Swapping antibody residues against a molybdopterin synthase subunit

The target was the molybdopterin synthase sulfur carrier subunit from unclassified Theionarchaea.

Target sequence (residues unprefixed): MKVKFLGWIASLAGRREMDVAVETPVQLKEILPFSLRERNIIVIVNNKPGSEETVVKDNDHVTLMPVISGG

Starting Fv (heavy H: and light L:, each numbered sequentially): VH: EVQLVQSGAEVKKPGESLKISCKGSGYTFNSYVIGWVRQMPGKGLEWMGMINLRINDIRYSPSFQGQVTISADKSITTAYLQWSSLKASDTAMYYCARGLNPGSPYVFGPWGQGTLVTVSS VL: DIVMTQTPLSSPVTLGQPASISCRSSQSLVSLSGDNALSWLQQRPGQPPRLLIYKASNRASGVPDRFSGSGAGTDFTLKISRVEAEDVGVYYCMQDLLVPYTFGGGTKVEIK

Predicted complex (target, then binder):
Amino acid sequence: MKVKFLGWIASLAGRREMDVAVETPVQLKEILPFSLRERNIIVIVNNKPGSEETVVKDNDHVTLMPVISGG
Amino acid sequence: EVQLVQSGAEVKKPGESLKISCKGSGYTFNSYVIGWVRQMPGKGLEWMGMINLRINDIRYSPSFQGQVTISADKSITTAYLQWSSLKASDTAMYYCARGLNPGSPYVFGPWGQGTLVTVSS
Amino acid sequence: DIVMTQTPLSSPVTLGQPASISCRSSQSLVSLSGDNALSWLQQRPGQPPRLLIYKASNRASGVPDRFSGSGAGTDFTLKISRVEAEDVGVYYCMQDLLVPYTFGGGTKVEIK
Repeated sequence: MKVKFLGWIASLAGRREMDVAVETPVQLKEILPFSLRERNIIVIVNNKPGSEETVVKDNDHVTLMPVISGG
Repeated sequence: EVQLVQSGAEVKKPGESLKISCKGSGYTFNSYVIGWVRQMPGKGLEWMGMINLRINDIRYSPSFQGQVTISADKSITTAYLQWSSLKASDTAMYYCARGLNPGSPYVFGPWGQGTLVTVSS
Repeated sequence: DIVMTQTPLSSPVTLGQPASISCRSSQSLVSLSGDNALSWLQQRPGQPPRLLIYKASNRASGVPDRFSGSGAGTDFTLKISRVEAEDVGVYYCMQDLLVPYTFGGGTKVEIK
């Protein structure tokens, strides 16, 4: 499974992407870096909206990005 | 059935290195966060840091950043807490604890029995 | 850091009588999911801490129903409806909302 971190999310995560072996389906919150906990983030799973509760599998593609604001 | 078994008590001198262990059993070791907590003699509890074993992500309390190293060996279901150079002020009881559920929130439920570390000349 | 303030420091109690322990946080412990990131731990003499209550009000497995937690936001309470001899020990509140996770200073429950 591949996770991409966009914008300032990458700075908080300390990386732009992460490869995670997911042997059985798990909720995304089980594999989020600690630095992103309690952050308001946008979750995209396989090009569809998701959340930290979204169940992910080993072949999934996850993108995490900041909530976009005017300022 | 869930157990966290810690390594035995240690008596050390200042300047020596030390690595203590926390072995998990009765559950899927990599699915849960392991945290480390210090209790100085006669004092309360202090959170030192934690490791997410699935992604090998480590977070320290600022008070312990650079003072200890948290690590794990997944093949033997064991987490570690390590000092490169012990000080007398490191004399304390050290506990490991596991997150109650996989993922966040990390509610520290099962606790190890503790490892007493005594550092004296 | 979130400061956790427990009162009282010591709670001598007659067997069979209630005990009440307060924990206040320096900021709200409500997570983005709406849960209170507040736990209560018991440490009996010579033993490791034991989880009693999580998310402010949920009893952990195997914890007797004489223990109850309540409160939200910044004010939390642990109650023991009828104190038994085995309840002697130190009780801690703990927040796991923001790193560093922090504990209250502890409340010693003892039989008088």

Nothing was measured experimentally; all structures and binding effects were computed predictions.

1. The first candidate swapped G to D at position H:103, where the CDR-H3 glycine grazed target K29. The result was a large predicted loss, so the starting design remained the baseline. No reliable pose emerged. Despite the nearby lysine's complementary charge, the loop may have needed glycine's small size or flexibility.

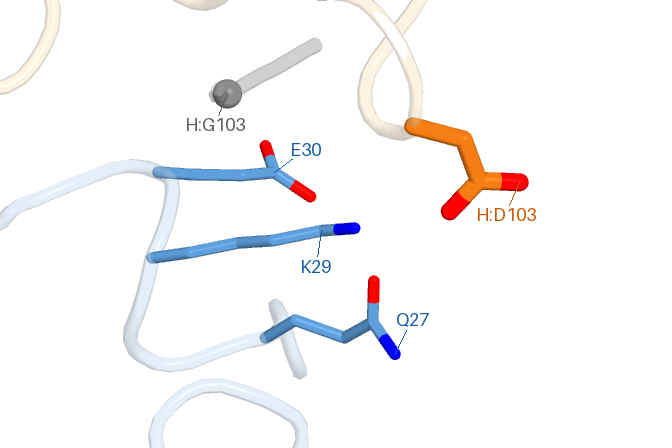
G to D at H:103 overlaid on the earlier pose, with the old residue gray, the new orange, and target Q27, K29 and E30 blue. Here and below, any dashes link polar atoms that lie close in one sampled model; the description keeps to bonds found in a majority of the models.

2. Next came R to I at H:54, Y to F at H:106 and A to V at L:37. The arginine lay against target V20 and I31 and formed a salt bridge with E30, the tyrosine met F34 and R37, and the alanine had no stable contact. The combination was predicted to be very damaging. It could not be placed confidently, and no single swap could be blamed.

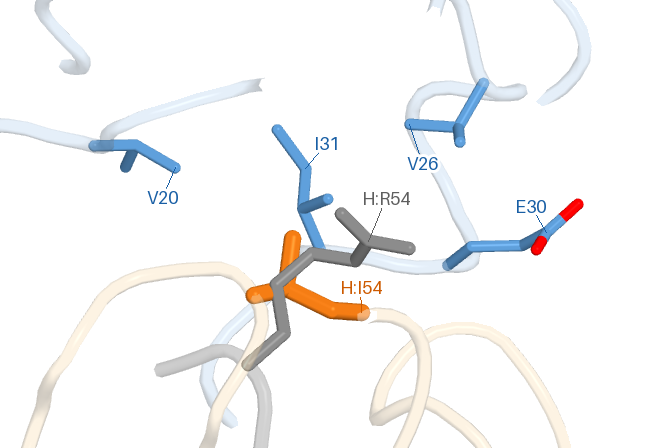
R to I at H:54, with target V20, V26, E30 and I31.

3. This candidate combined G to V at H:103, S to H at L:31 and D to E at L:96. The glycine and serine brushed target K29 and E38, respectively, while the aspartate's backbone hydrogen-bonded to R37. A much weaker binder was expected. Its pose was uncertain, and replacing the glycine was again a plausible cause.

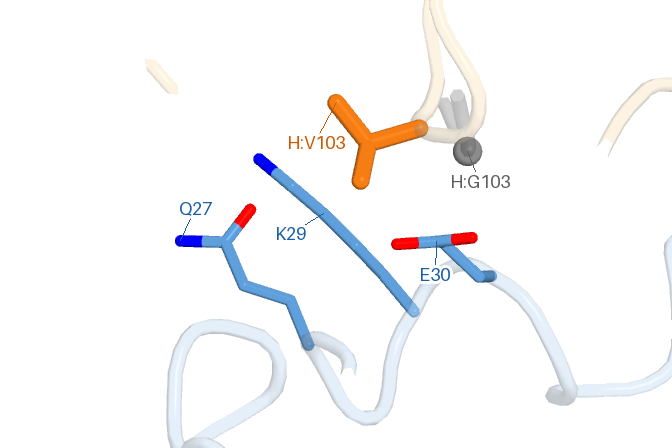
G to V at H:103, with target Q27, K29 and E30.

4. L to D at position L:32 replaced a CDR-L1 leucine that rested on target E38 and R39 and hydrogen-bonded to E38 through its backbone. This brought a predicted loss and was dropped. No dependable pose was found, but a carboxylate beside E38 may have been repelled.

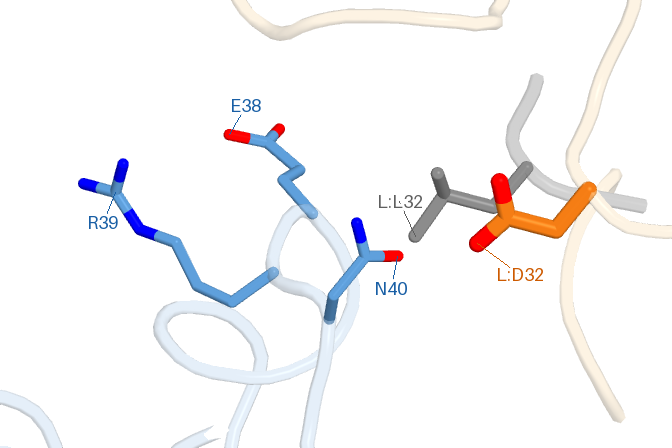
L to D at L:32, with target E38, R39 and N40.

5. I to M at H:55 accompanied G to L at H:103 and L to F at L:97. The isoleucine sat among target M18, V20, I31 and P33, the glycine skimmed K29, and the leucine leaned on E38. The predicted loss was large, with no clear pose. Every replacement of H:G103 had now fared badly, although only aspartate was tested alone.

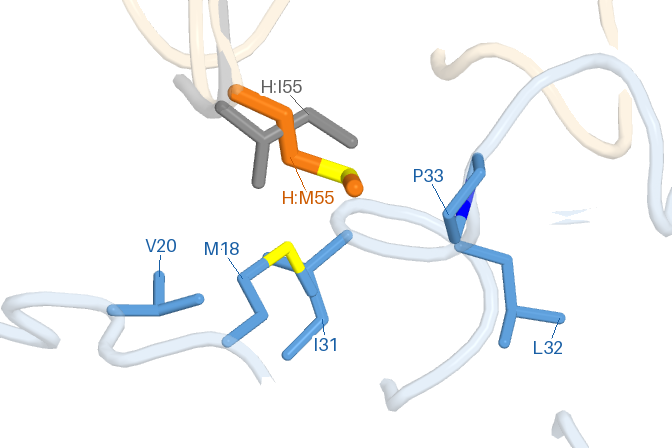
I to M at H:55 overlaid on the earlier pose, with target M18, V20, I31, L32 and P33.

6. L to H at position L:98 changed a CDR-L3 residue with no persistent target contact. The swap was predicted to be advantageous and entered the baseline. Histidine made no lasting contact either, so the contacts did not explain the gain.

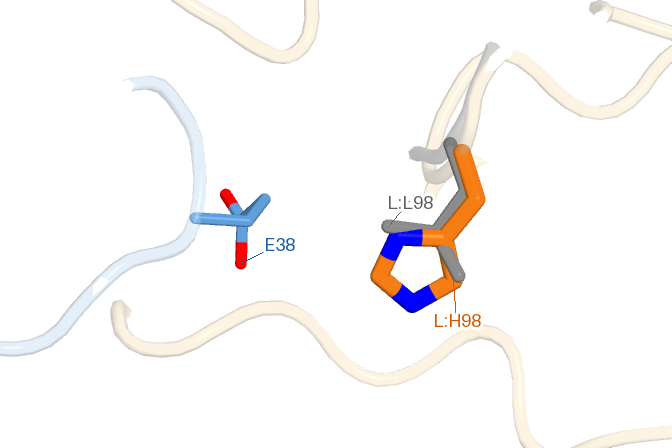
L to H at L:98, with target E38.

7. The next candidate carried I to M at H:55, P to S at H:102 and Y to V at H:106. The isoleucine covered the hydrophobic patch around target V20, the proline met E30, and the tyrosine touched F34. It was expected to be a far weaker binder and was discarded. Its pose was unresolved; losing a branched shape, a rigid backbone or an aromatic ring could each have contributed.

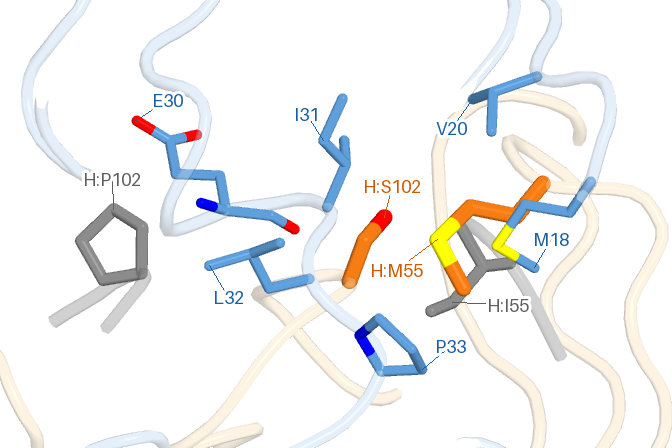
I to M at H:55 and P to S at H:102, with target M18, V20, E30, I31, L32 and P33.

8. F to K at H:29 came with Y to F at H:106 and L to I at L:32. H:F29 had no steady contact, H:Y106 lay on target F34, and L:L32 engaged E38 and R39. A predicted gain made this the baseline. H:F106 touched F34 and R37, while L:I32 kept the packing and backbone hydrogen bond with E38. Elsewhere, H:P102 reached K29 and H:R54 lost its salt bridge to E30. The conservative swaps may have refined the fit, but none of the three was isolated.

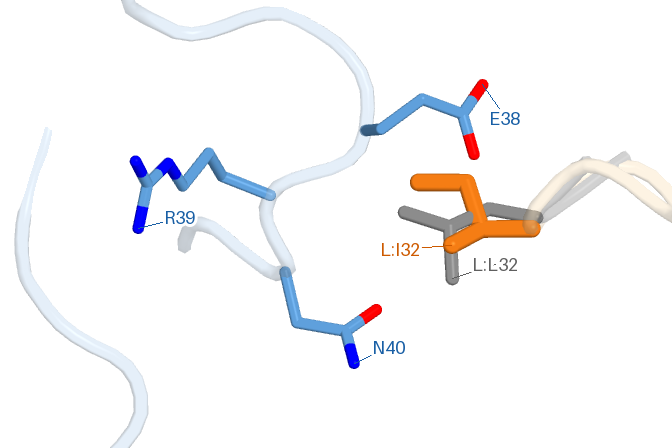
L to I at L:32, with target E38, R39 and N40.

9. I to P at position H:51 altered a CDR-H2 residue in only glancing contact with target F34. It was predicted to be severely damaging and gave no trustworthy pose. Proline lacks an amide hydrogen and restricts the backbone, so it may have distorted the segment holding H:M50 and H:N52 against F34.

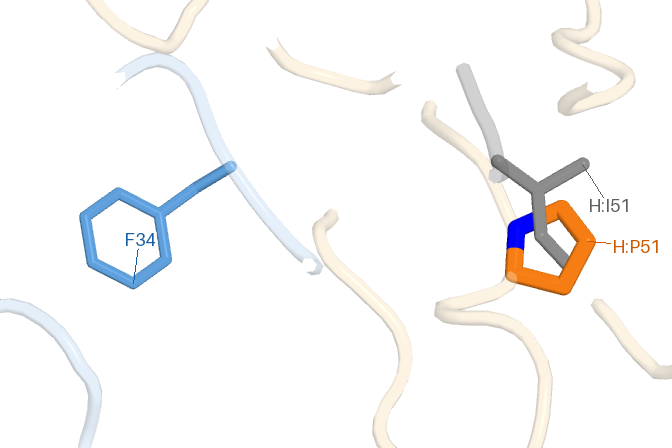
I to P at H:51, with target F34.

10. L to N at position L:97 replaced the CDR-L3 leucine lying against target E38. The candidate was expected to be a weaker binder. Asparagine scarcely reached E38, and the backbone hydrogen bond from L:I32 to that residue disappeared. Leucine's nonpolar bulk probably helped hold the glutamate in place.

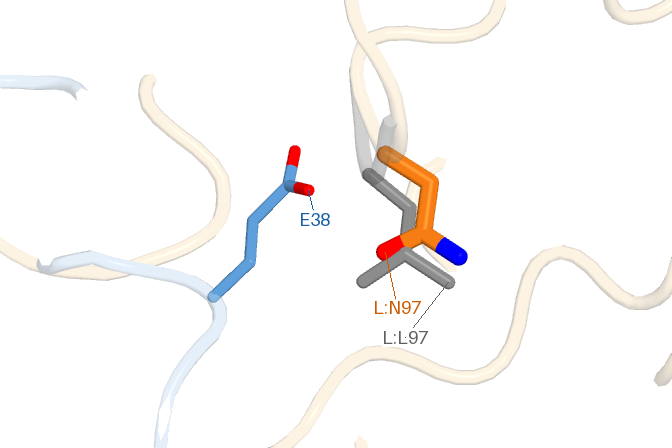
L to N at L:97, with target E38.

11. I to F at position H:55 changed the CDR-H2 residue nestled among target M18, V20, I31 and P33. A large predicted loss followed. Phenylalanine retained M18, V20 and I31 but lost P33, while H:N30 picked up V26. The ring may have shifted the binder, suggesting that shape mattered here as well as hydrophobicity.

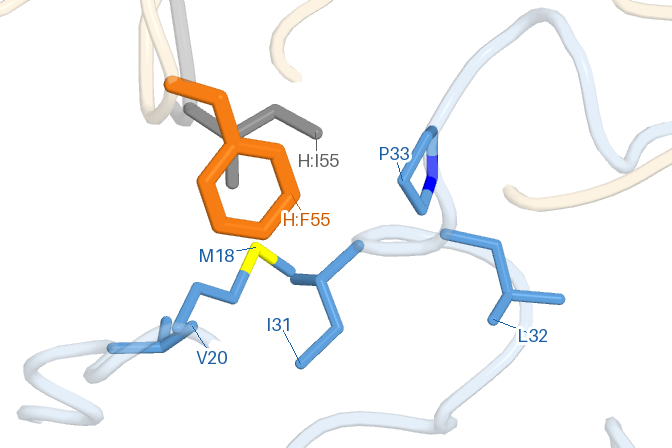
I to F at H:55, with target M18, V20, I31, L32 and P33.

12. I to T at position H:58 replaced another CDR-H2 residue at the fringe of target F34. It was predicted to be tolerated, with no clear change, and was not carried forward. Threonine's contact was equally marginal, which probably explained why a smaller, more polar side chain mattered little.

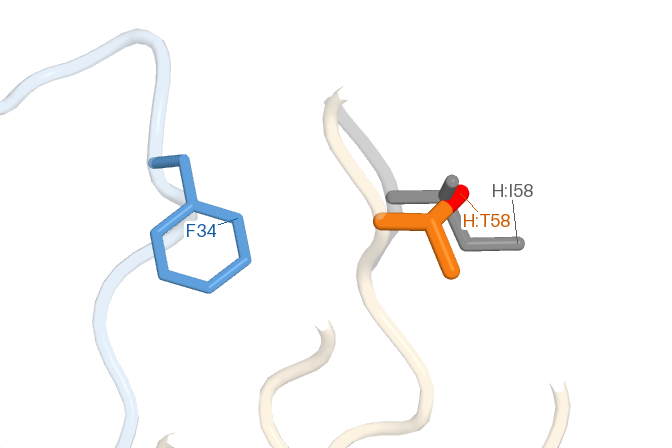
I to T at H:58, with target F34.

13. R to I at position H:54 now appeared alone. In this baseline, the CDR-H2 arginine hydrogen-bonded to the backbone of target A21. The swap yielded a predicted gain and was kept. Isoleucine settled against V22 and I31, plausibly extending the hydrophobic contact beside H:I55. The same swap had been part of candidate 2, whose loss may have come from its companions or from removing a salt bridge that still existed then.

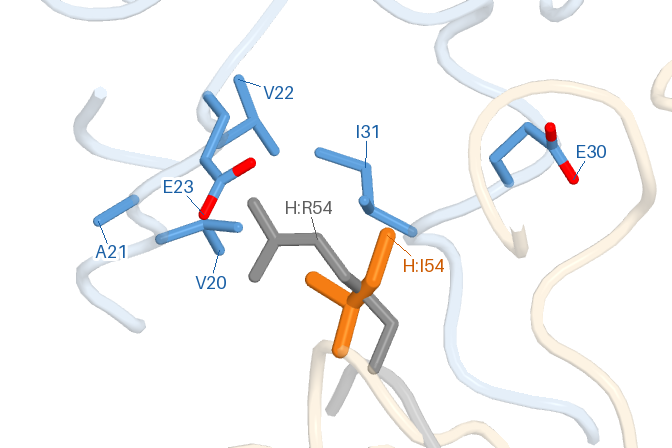
R to I at H:54, with target V20, A21, V22, E23, E30 and I31.

14. This candidate joined I to M at H:54, I to H at L:32 and Y to Q at L:101. H:I54 touched target V22 and I31, L:I32 met E38 and R39, and L:Y101 hydrogen-bonded to R37. The set was predicted to be damaging, and the baseline stood. Methionine lay on V20 and I31, histidine added a hydrogen bond to the E38 backbone, and glutamine hardly reached R37. H:N101 gained hydrogen bonds to the K29 and E30 backbones, while H:P102 left E30. The new bonds apparently did not offset the lost tyrosine bond and altered packing.

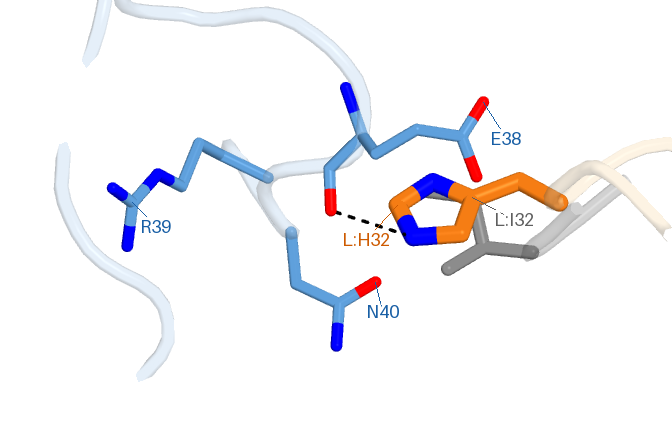
I to H at L:32, with target E38, R39 and N40.

15. D to W at position H:57 replaced a CDR-H2 aspartate that pressed against target P33 and F34 and hydrogen-bonded to the F34 backbone. The outcome was a large predicted loss, without a convincing pose. Tryptophan probably crowded the site and could not take over the carboxylate's role as a hydrogen-bond acceptor.

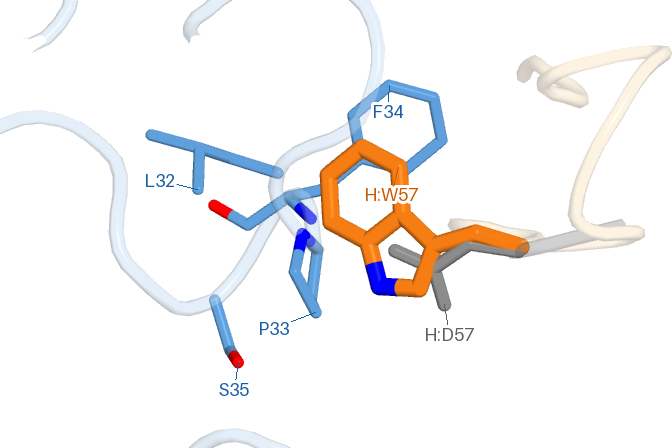
D to W at H:57 overlaid on the earlier pose, with target L32, P33, F34 and S35.

16. P to H at H:102 was combined with S to Y at L:31 and L to N at L:97. The proline rested on target E30, the serine grazed E38, and the leucine lay against E38. A weaker binder was expected. Histidine only brushed K29, although H:N101 now met E30. Tyrosine packed against E38 and hydrogen-bonded to the R37 backbone, but asparagine made little contact and L:I32 lost its hold on E38. That echoed candidate 10, making the asparagine a likely contributor.

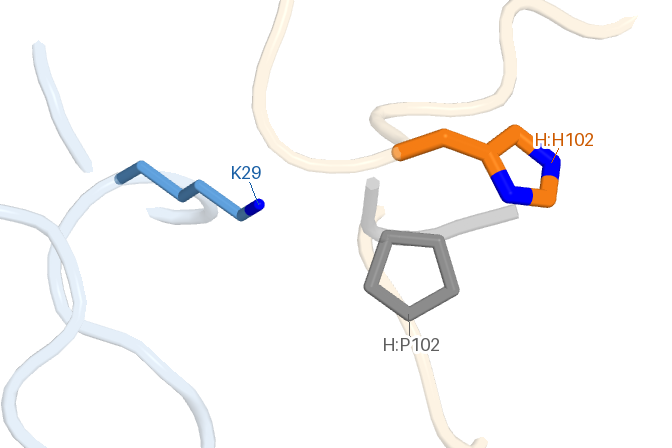
P to H at H:102 with target K29, the old binder overlaid on the new pose.

17. V to N at position L:99 changed a CDR-L3 residue lacking any consistent target contact. Predicted binding was essentially unchanged, and the baseline kept valine. Although L:I32 gained contact with target N40, the new asparagine found no steady partner, consistent with a peripheral position.

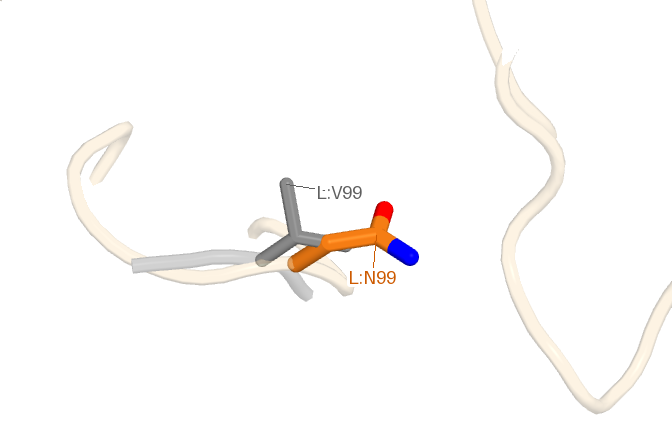
V to N at L:99, with no target residue close enough to draw.

18. I to P at H:54 came with S to T at L:31 and L to Y at L:97. The isoleucine contacted target V22 and I31, while the leucine and, faintly, the serine touched E38. Together they were predicted to be highly damaging, and no pose could be settled on. Proline may have distorted CDR-H2, though its effect could not be separated from the others.

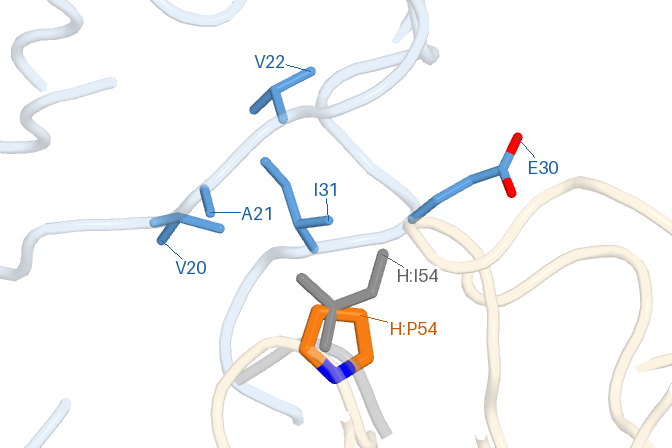
I to P at H:54, with target V20, A21, V22, E30 and I31.

The best design was candidate 13, expected to be a much stronger binder than the start. It carried F to K at H:29, R to I at H:54, Y to F at H:106, L to I at L:32 and L to H at L:98.

Final sequence: VH: EVQLVQSGAEVKKPGESLKISCKGSGYTKNSYVIGWVRQMPGKGLEWMGMINLIINDIRYSPSFQGQVTISADKSITTAYLQWSSLKASDTAMYYCARGLNPGSPFVFGPWGQGTLVTVSS VL: DIVMTQTPLSSPVTLGQPASISCRSSQSLVSISGDNALSWLQQRPGQPPRLLIYKASNRASGVPDRFSGSGAGTDFTLKISRVEAEDVGVYYCMQDLHVPYTFGGGTKVEIK

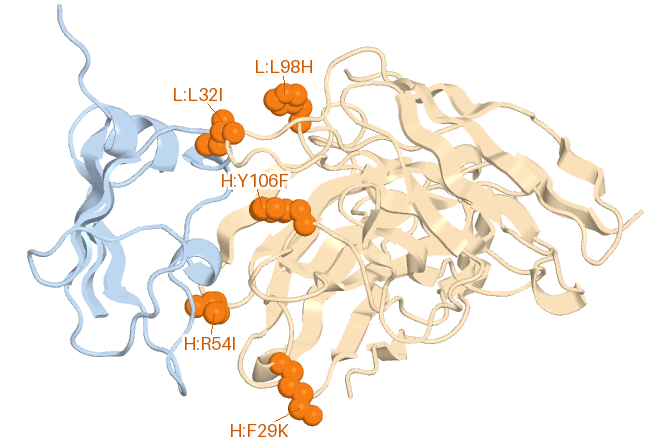
The final complex, with the target pale blue, the binder pale orange and side chains differing from the start as orange spheres.

The predictions favored branched aliphatic side chains at H:54 and H:55, covering the target's hydrophobic patch of M18, V20, V22, I31 and P33. Target F34 was surrounded by H:V33, H:M50, H:N52 and H:R59, none of which was varied, and by H:D57, where a compact hydrogen-bond acceptor appeared to suit the target backbone. In CDR-H3, the preferred design kept proline at H:102 against target E30 and glycine at H:103. Around target R37, it placed an aromatic ring at H:106 and hydrogen bonds from L:Y101 and the L:D96 backbone, while aliphatic residues at L:32 and L:97 held target E38.

The predictions argued against bulky aromatics at H:55 or H:57, proline at H:51, replacing H:G103, an acid at L:32 and a small polar residue at L:97. Evidence for H:102, H:106, L:96 and L:101 was less direct, because those positions changed only in combinations.